Designing a minibinder against pyruvate synthase subunit PorC

The target is pyruvate synthase subunit PorC: MKEIRIHGRGGQGAVTAADIIAIAAFYDGKYCQSFPFFGTERRGAPVTAFARIDDKPIRVRCQIYEPDYVIVQDPTLLDVIDVAKGLKKEGMVIVNTEKSPEELKLETKARIKTINATKIALECLGVPIVNTSMVGAFSAATKEISLESLKKAIKKRFSEKLAEKNIKAVETAYNIMEAQL

The starting binder is: NKKLEEFKELVLDFSEIRMEMHVQDAGPEEKEKLEKEYEIFKENKDEIKKELSKFEKIEDFDDFIKKVLKKNFPELIVETFEKTIFEMLVNN

Predicted complex (target, then binder):
Amino acid sequence: MKEIRIHGRGGQGAVTAADIIAIAAFYDGKYCQSFPFFGTERRGAPVTAFARIDDKPIRVRCQIYEPDYVIVQDPTLLDVIDVAKGLKKEGMVIVNTEKSPEELKLETKARIKTINATKIALECLGVPIVNTSMVGAFSAATKEISLESLKKAIKKRFSEKLAEKNIKAVETAYNIMEAQL
Amino acid sequence: NKKLEEFKELVLDFSEIRMEMHVQDAGPEEKEKLEKEYEIFKENKDEIKKELSKFEKIEDFDDFIKKVLKKNFPELIVETFEKTIFEMLVNN
């Protein structure tokens, strides 16, 4: 079983990103789930979403305390929450930032990857909606979901025009992250 | 013109996706309020699209926000469209 925690702010689509990961895993022939975790805060507040992927049926529905992977959609969260909390040392955290992993000074033994998903979103979508680009980077860095199944999930989730733009963003993020490996 | 009509379509489409993401990301205390406001958008989407289509110049979008959205619609709709329009103008 692989457990993913996604950190964003309200309206940044962390829940949508978890859903897209789960749908892509389903297209890869895996068992999957996605679910939110809600605090008491409102708009602009930290939001956490979860996904699980396994080759066997998933019977757990509790919160993820020890993720294999963490995705950080908004780098301002690094100043307000411990995004690496419970992250397994053999795991990975992927952060949307223009900074290098070293510049983040993030305290974890896990691998730290960075990608400027905001720039990718601006170039491909015209708006800084980064969640699909972050899933593209996740696909490349972890190989837990295939790029082809991710594209299928996007085509299912979005209108034809938005799907085309989001597929371009995802492919760009995938290729940039893959070149870093 | 073709660029302006594509801009209007993308504004509508990205604003709708953002409103949905706000609802999905909402905690229990806000969820009901945001769902009601998003339902108002869905019930009025064709009218909002019709009003948006009346604007012939990019500089007229402040009037769309002030005279159409702020006058008639709840905060989720107004703030989402305003943010989407601003971002698209700055980055395109």
């Amino acid at each position: 079983m692989k457990e993913i925690r996604i950190h964003g702010r309200g309206g940044q689509g962390a829940v949508t990103a978890a859903d897209i990961i789960a749908i892509a895993a389903f297209y890869d022939g895996k068992y999957c789930q996605s679910f939110p975790f809600f605090g008491t805060e409102r708009r602009g507040a930290p939001v956490t979403a979860f996904a699980r992927i396994d080759d066997k049926p998933i019977r757990v529905r509790c919160q993820i305390y020890e993720p294999d992977y963490v995705i950080v959609q908004d780098p301002t969260l690094l100043d307000v929450i411990d995004v690496a909390k419970g992250l397994k040392k053999e795991g990975m955290v992927i952060v949307n930032t223009e900074k290098s992993p070293e510049e983040l000074k993030l305290e974890t033994k896990a691998r730290i990857k960075t990608i400027n998903a905001t720039k990718i979103a601006l170039e491909c979508l015209g708006v800084p909606i980064v969640n699909t680009s972050m899933v593209g980077a996740f696909s490349a860095a972890t190989k837990e979901i295939s790029l082809e199944s991710l594209k299928k999930a996007i085509k299912k989730r979005f209108s034809e025009k938005l799907a085309e733009k989001n597929i371009k963003a995802v492919e760009t993020a995938y290729n940039i992250m893959e070149a870093q490996l | 013109n073709k660029k302006l009509e594509e801009f209007k379509e993308l504004v509508l489409d990205f604003s709708e996706i953002r409103m949905e993401m706000h609802v999905q990301d909402a905690g229990p205390e806000e969820k009901e309020k945001l769902e009601k406001e998003y339902e108002i958008f869905k019930e009025n989407k064709d009218e909002i699209k019709k009003e948006l289509s009346k604007f012939e110049k990019i500089e007229d979008f402040d009037d769309f926000i002030k005279k159409v959205l702020k006058k008639n619609f709840p905060e989720l709709i107004v703030e989402t469209f305003e943010k989407t329009i601003f971002e698209m103008l700055v980055n395109n």

All structures and outcomes here are computed rather than measured, so every verdict on binding is a prediction from a modeled interface.

1. What happens when the binder takes D to F at position 13, E to Y at 87 and N to W at 92? Predicted binding is far weaker, and the starting design remains the reference. Originally, D13 rests against target L162, E87 meets target P128, and N92 grazes target G126. The aromatic replacements may be too bulky, but the mutant cannot be placed reliably enough to tell.

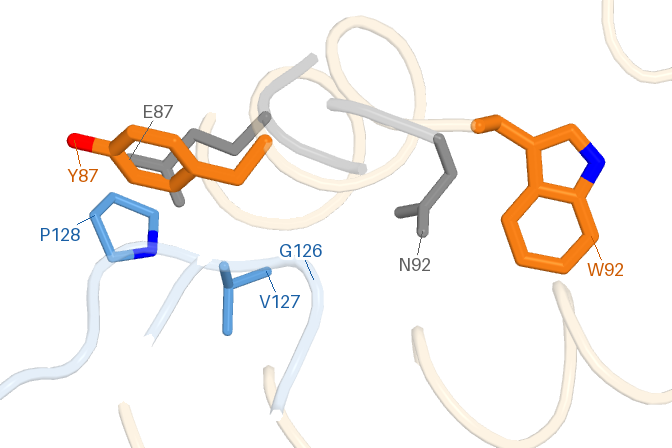
E to Y at 87 and N to W at 92 are overlaid on the reference pose near target G126 and P128, with old side chains gray, new ones orange and target residues blue. In every panel, a dashed line is a polar contact in that particular model; the text follows the consensus of the predictions, so the two can differ.

2. How do M to F at position 21 and H to E at 22 fare in the binder's first helix? They are expected to help, and this mutant becomes the reference. F21 keeps methionine's contacts with target G11 and G13, gives up Q12, and adds T16, I129 and N131. E22 touches target G11 as histidine did and adds a salt bridge to target R43. Broader packing and charge pairing could both contribute.

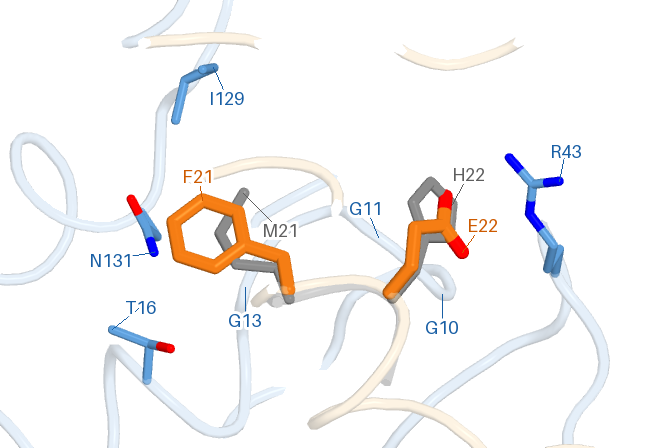
M to F at 21 and H to E at 22 appear with target G11, T16, R43 and N131.

3. What about F to Y at position 14 with T to I at 84? The mutant scores below the reference. The tyrosine hydrogen-bonds to the backbone of target L125, but binder residues 14 and 18 both lose their packing against target I129, which may outweigh the new bond. Position 84, in the fourth helix, has no lasting target contact either way.

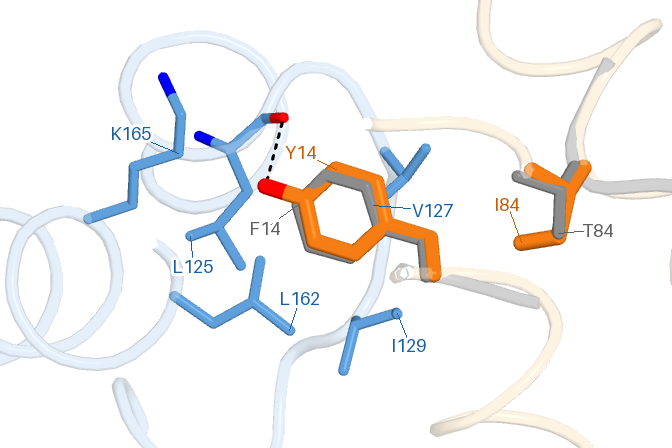
F to Y at 14 and T to I at 84 are shown with target L125, V127 and I129.

4. Does F to Y at position 14 help alongside Q to L at 24? Predicted binding is about the same, so the reference stands. Y14 again bonds to the target's L125 backbone, this time keeping I129. L24 stays against target V15 but lacks glutamine's hydrogen bond to target T16. The effects may cancel, or both may be small.

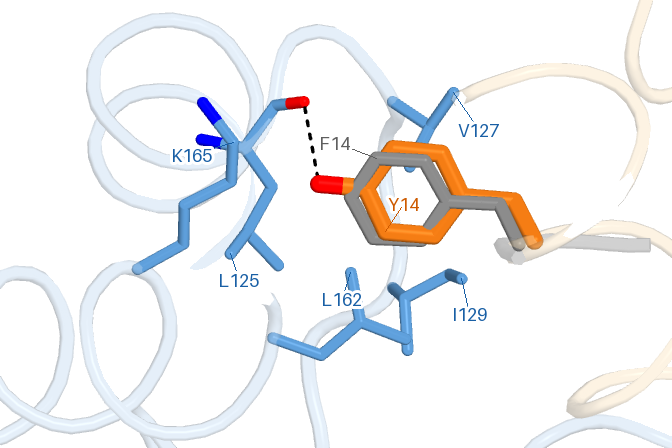
F to Y at 14 is drawn among target L125, V127, I129 and L162.

5. What follows from E to L at position 22, D to P at 25 and E to R at 79? The set is computed to be highly unfavorable, with no dependable bound arrangement. In the reference, both glutamates pair with target R43, while D25 hydrogen-bonds to the backbone of target G11, Q12, G13 and V15. Proline cannot supply those bonds and may distort the helix, and the new arginine could repel R43.

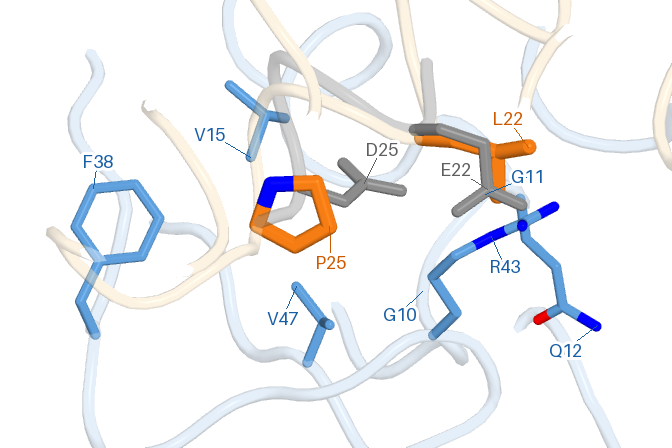
D to P at 25 and E to L at 22 are overlaid on the reference pose near target G11, V15 and R43.

6. How does the binder respond to F to N at position 14, D to E at 25 and P to E at 28? It scores far below the reference, and its placement becomes uncertain. F14 had filled a hydrophobic patch of target L125, V127, I129 and L162, and loop residue P28 had leaned on target F38. Polar replacements probably suit these surfaces poorly, and E25 may be too long for aspartate's backbone bonds.

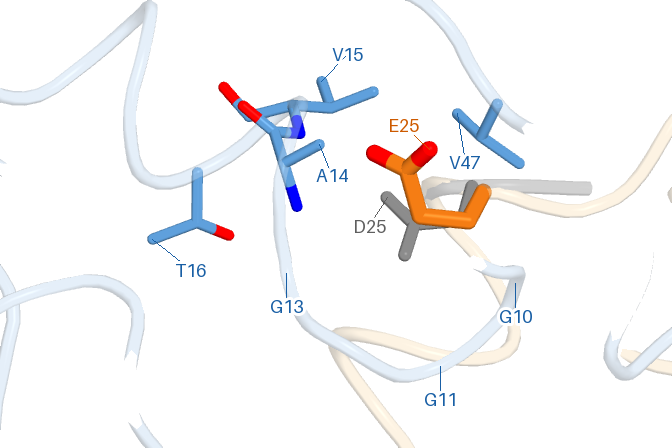
D to E at 25 is overlaid on the reference pose beside target G10, G11, G13 and V15.

7. Do R to K at position 18 and T to S at 80 matter? They are expected to hurt and are dropped. R18 lies against target I129, whereas lysine only brushes it, and S80 loses threonine's faint touch on target R43. Reduced packing is a plausible cause, although binder F21 picks up target Q12.

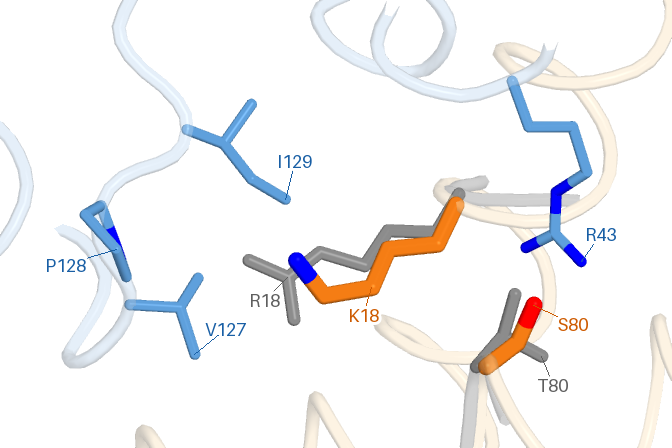
R to K at 18 and T to S at 80 appear with target R43 and I129.

8. What if D to L at position 13 joins F to Y at 14 and Q to L at 24? The mutant outperforms the reference in silico and replaces it. L13 keeps aspartate's contact with target L162 and also reaches K161. Binder E6 gains a salt bridge to that lysine and E9 packs against it, though F21 leaves target I129. Y14 and L24 behave as in mutant 4, which differs only at position 13, so leucine makes the difference in this background. It probably suits the nonpolar stem of target K161 and the neighboring L162.

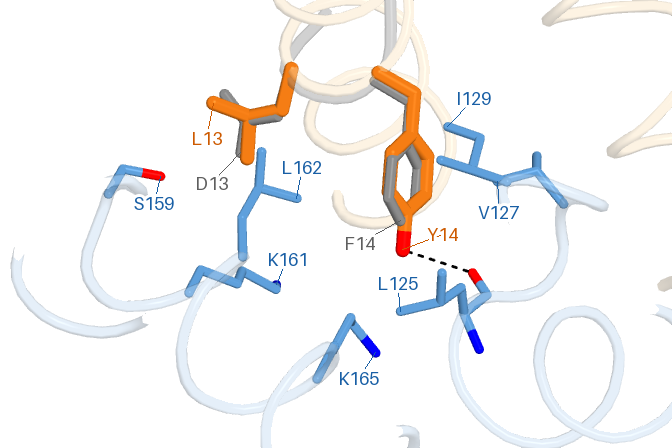
F to Y at 14 and D to L at 13 are shown with target L125, K161 and L162.

9. What comes of F to M at position 21 with T to I at 84? Predicted binding is weaker. Methionine trades target T16 and N131 for Q12 and I129, while I84 makes no steady contact. Binder Y14 and R18 both lose target I129, with R18 bonding to the target's G11 backbone instead. The ring may fill this site better than a flexible chain.

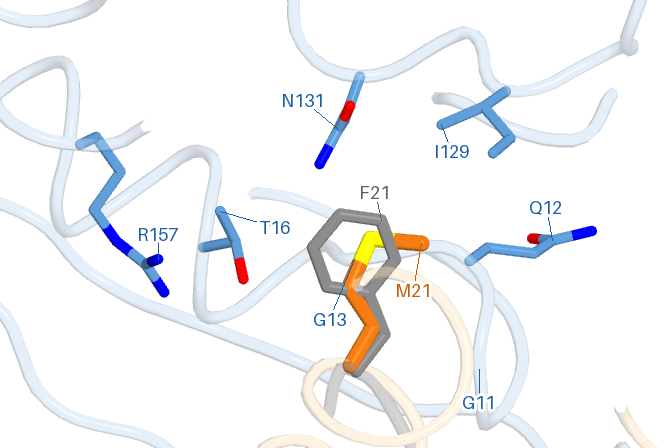
F to M at 21 is drawn with target G11, T16, I129 and N131.

10. And if I to V at position 65 accompanies F to M at 21 and T to I at 84? This mutant also underperforms the reference in silico. M21 again misses target T16 and N131, and binder R18 again shifts from target I129 to G11. Neither position 65, in the third helix, nor 84 steadily touches the target, which suggests position 21 without isolating it.

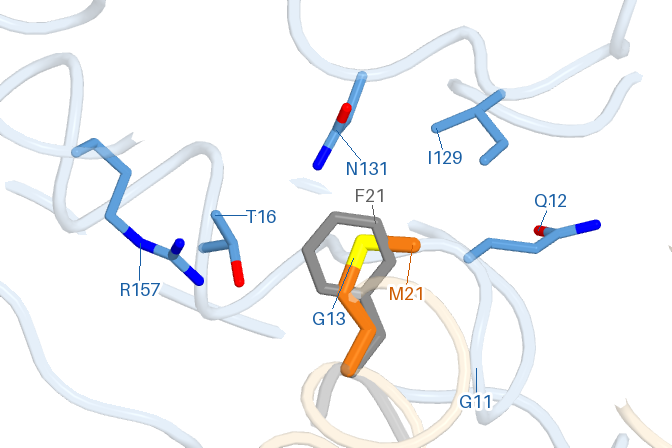
F to M at 21 appears beside target Q12, G13, T16 and N131.

11. Where do L to E at position 13, F to M at 21 and G to D at 27 leave the design? It scores below the reference. E13 hydrogen-bonds to target S159 but loses K161, and M21 touches only target G13 and I129. Loop position 27 remains marginal to the interface. Salt bridges from binder E6 to target K161 and binder E22 to target R43 also vanish, so the cost may be spread across several sites.

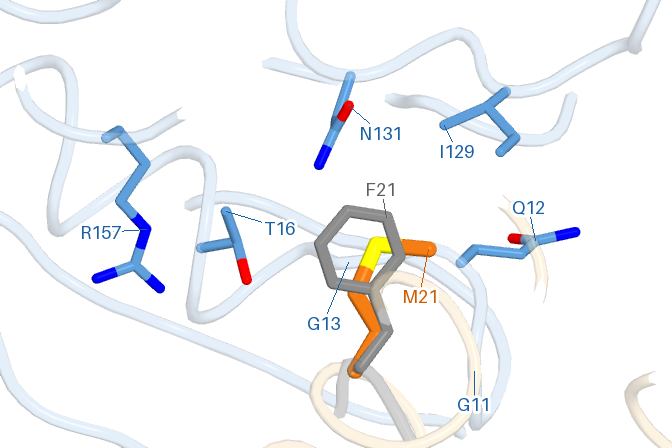
F to M at 21 is shown near target G13, T16, I129 and N131.

12. What is the effect of E to A at position 22, G to D at 27 and N to L at 91? Predicted binding is much weaker, and no trustworthy complex emerges. Alanine cannot keep E22's salt bridge to target R43. Previously, G27 skimmed target G39 and E41, where an added acid might be repelled, and N91 rested on target L122. Their separate effects are unknown.

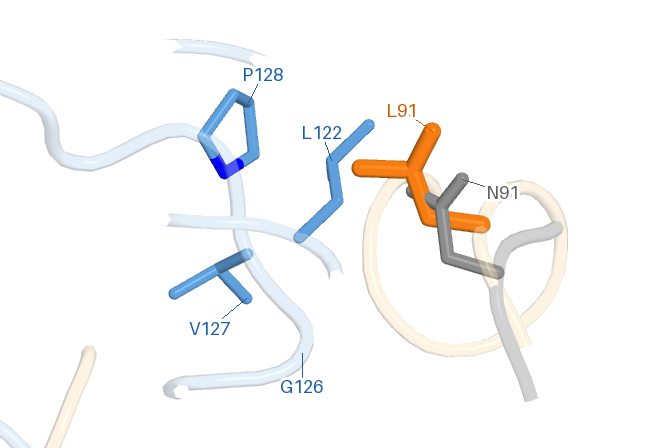
N to L at 91 is overlaid on the reference pose near target L122 and V127.

13. Do V to A at position 11 and T to S at 80 shift the prediction? The mutant scores about level with the reference, which is kept. Position 11 has no persistent target contact before or after, and S80 loses only a glancing touch on target R43. This hints that position 18 mattered more in mutant 7.

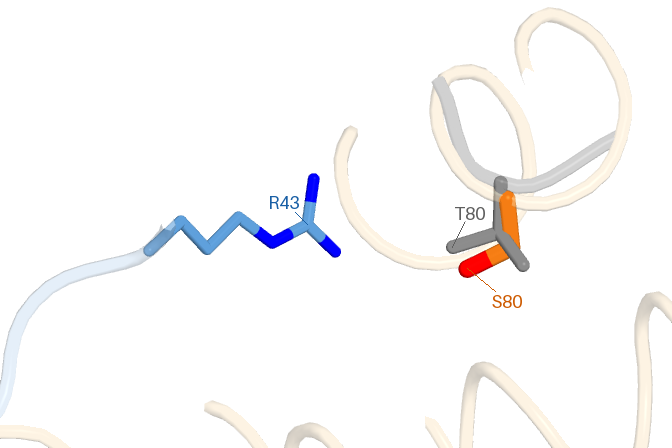
T to S at 80 is drawn with target R43.

14. How about I to W at position 17, L to S at 24 and E to D at 79? The combination is computed to be roughly neutral and is not adopted. W17 keeps target F158 and L162 and adds L125, I129 and N166. S24 still meets target V15, and D79 still pairs with target R43. However, binder Y14 loses target I129, and F21 exchanges target N131 for Q12 and I129, so tryptophan may gain at its neighbors' expense.

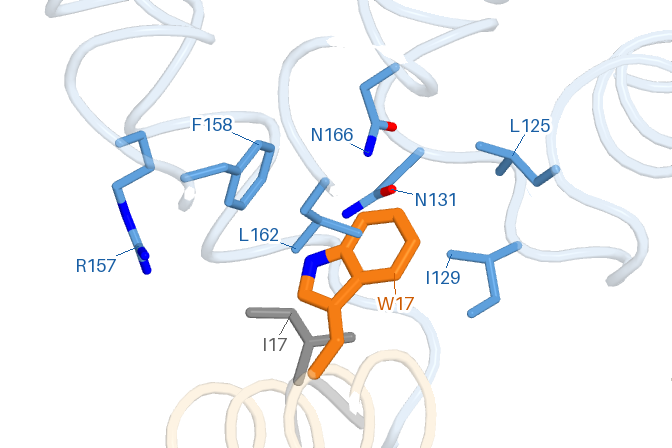
I to W at 17 appears among target L125, I129, F158, L162 and N166.

15. What results from L to E at position 13, F to M at 21 and E to D at 22? Together they are expected to hurt. D22 preserves the salt bridge to target R43 but loses G11, E13 again swaps target K161 for S159, and M21 retains only target G13. Binder Y14 also loses target I129. Thinner packing along the first helix is a likely explanation.

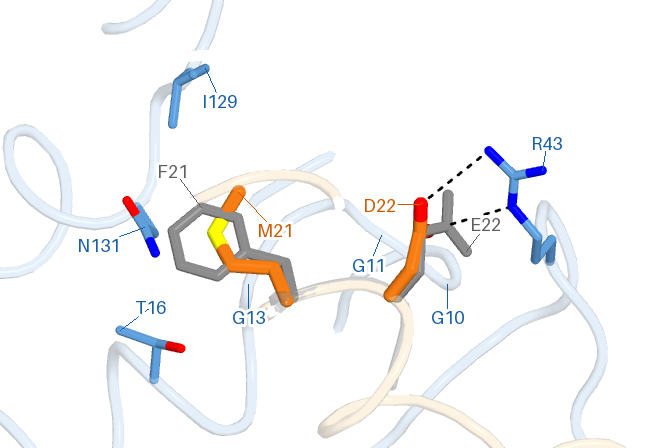
F to M at 21 and E to D at 22 are shown with target G11, G13 and R43.

16. How do F to A at position 21, L to F at 24 and L to E at 34 compare with the reference? They underperform heavily in silico. A21 keeps target G11 but loses G13, T16 and N131, probably leaving a gap. F24 simply meets target V15, as leucine did. In the second helix, L34 had pressed against target R43, which glutamate hardly reaches despite its opposite charge.

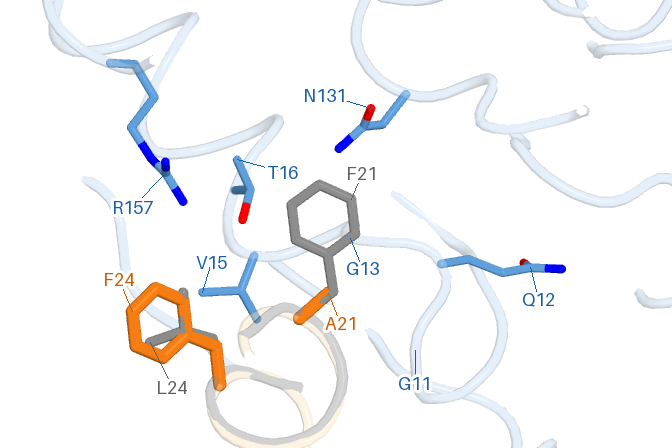
F to A at 21 and L to F at 24 appear with target G11, V15, T16 and N131.

The best design by prediction is mutant 8, which scores above the start and carries L13, Y14, F21, E22 and L24: NKKLEEFKELVLLYSEIRMEFEVLDAGPEEKEKLEKEYEIFKENKDEIKKELSKFEKIEDFDDFIKKVLKKNFPELIVETFEKTIFEMLVNN

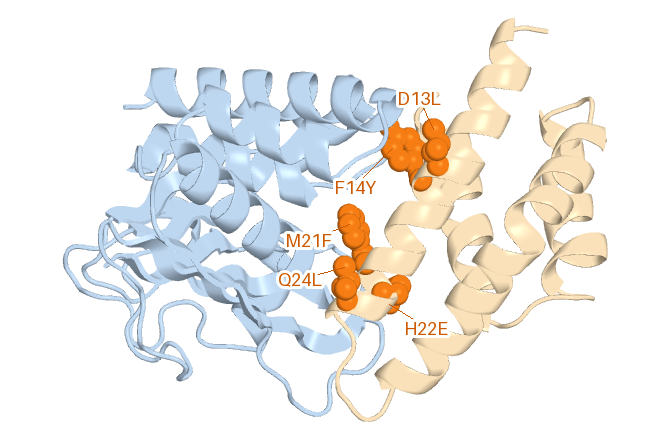
The whole final complex shows the target in pale blue and the binder in pale orange, with side chains that differ from the start as orange spheres.

The predictions favor an interface carried by the binder's first helix. Leucine at 13 suits target K161 and L162, with acidic binder residues 6 and 9 pairing with the lysine. An aromatic at 14, a hydrophobic residue at 17 and arginine at 18 cover the target patch around L125, I129 and L162. Phenylalanine at 21 and aspartate at 25 fit the target's glycine-rich loop, while acids at 22 and 79 and leucine at 34 surround target R43. Binder positions 11, 24 and 80 appear more tolerant.

Because substitutions came in groups, the cautions are inferences. The predictions argue against methionine or alanine at 21, an acid at 13, replacing D25, removing the charge at 22, or placing aromatics at 13, 87 and 92 together.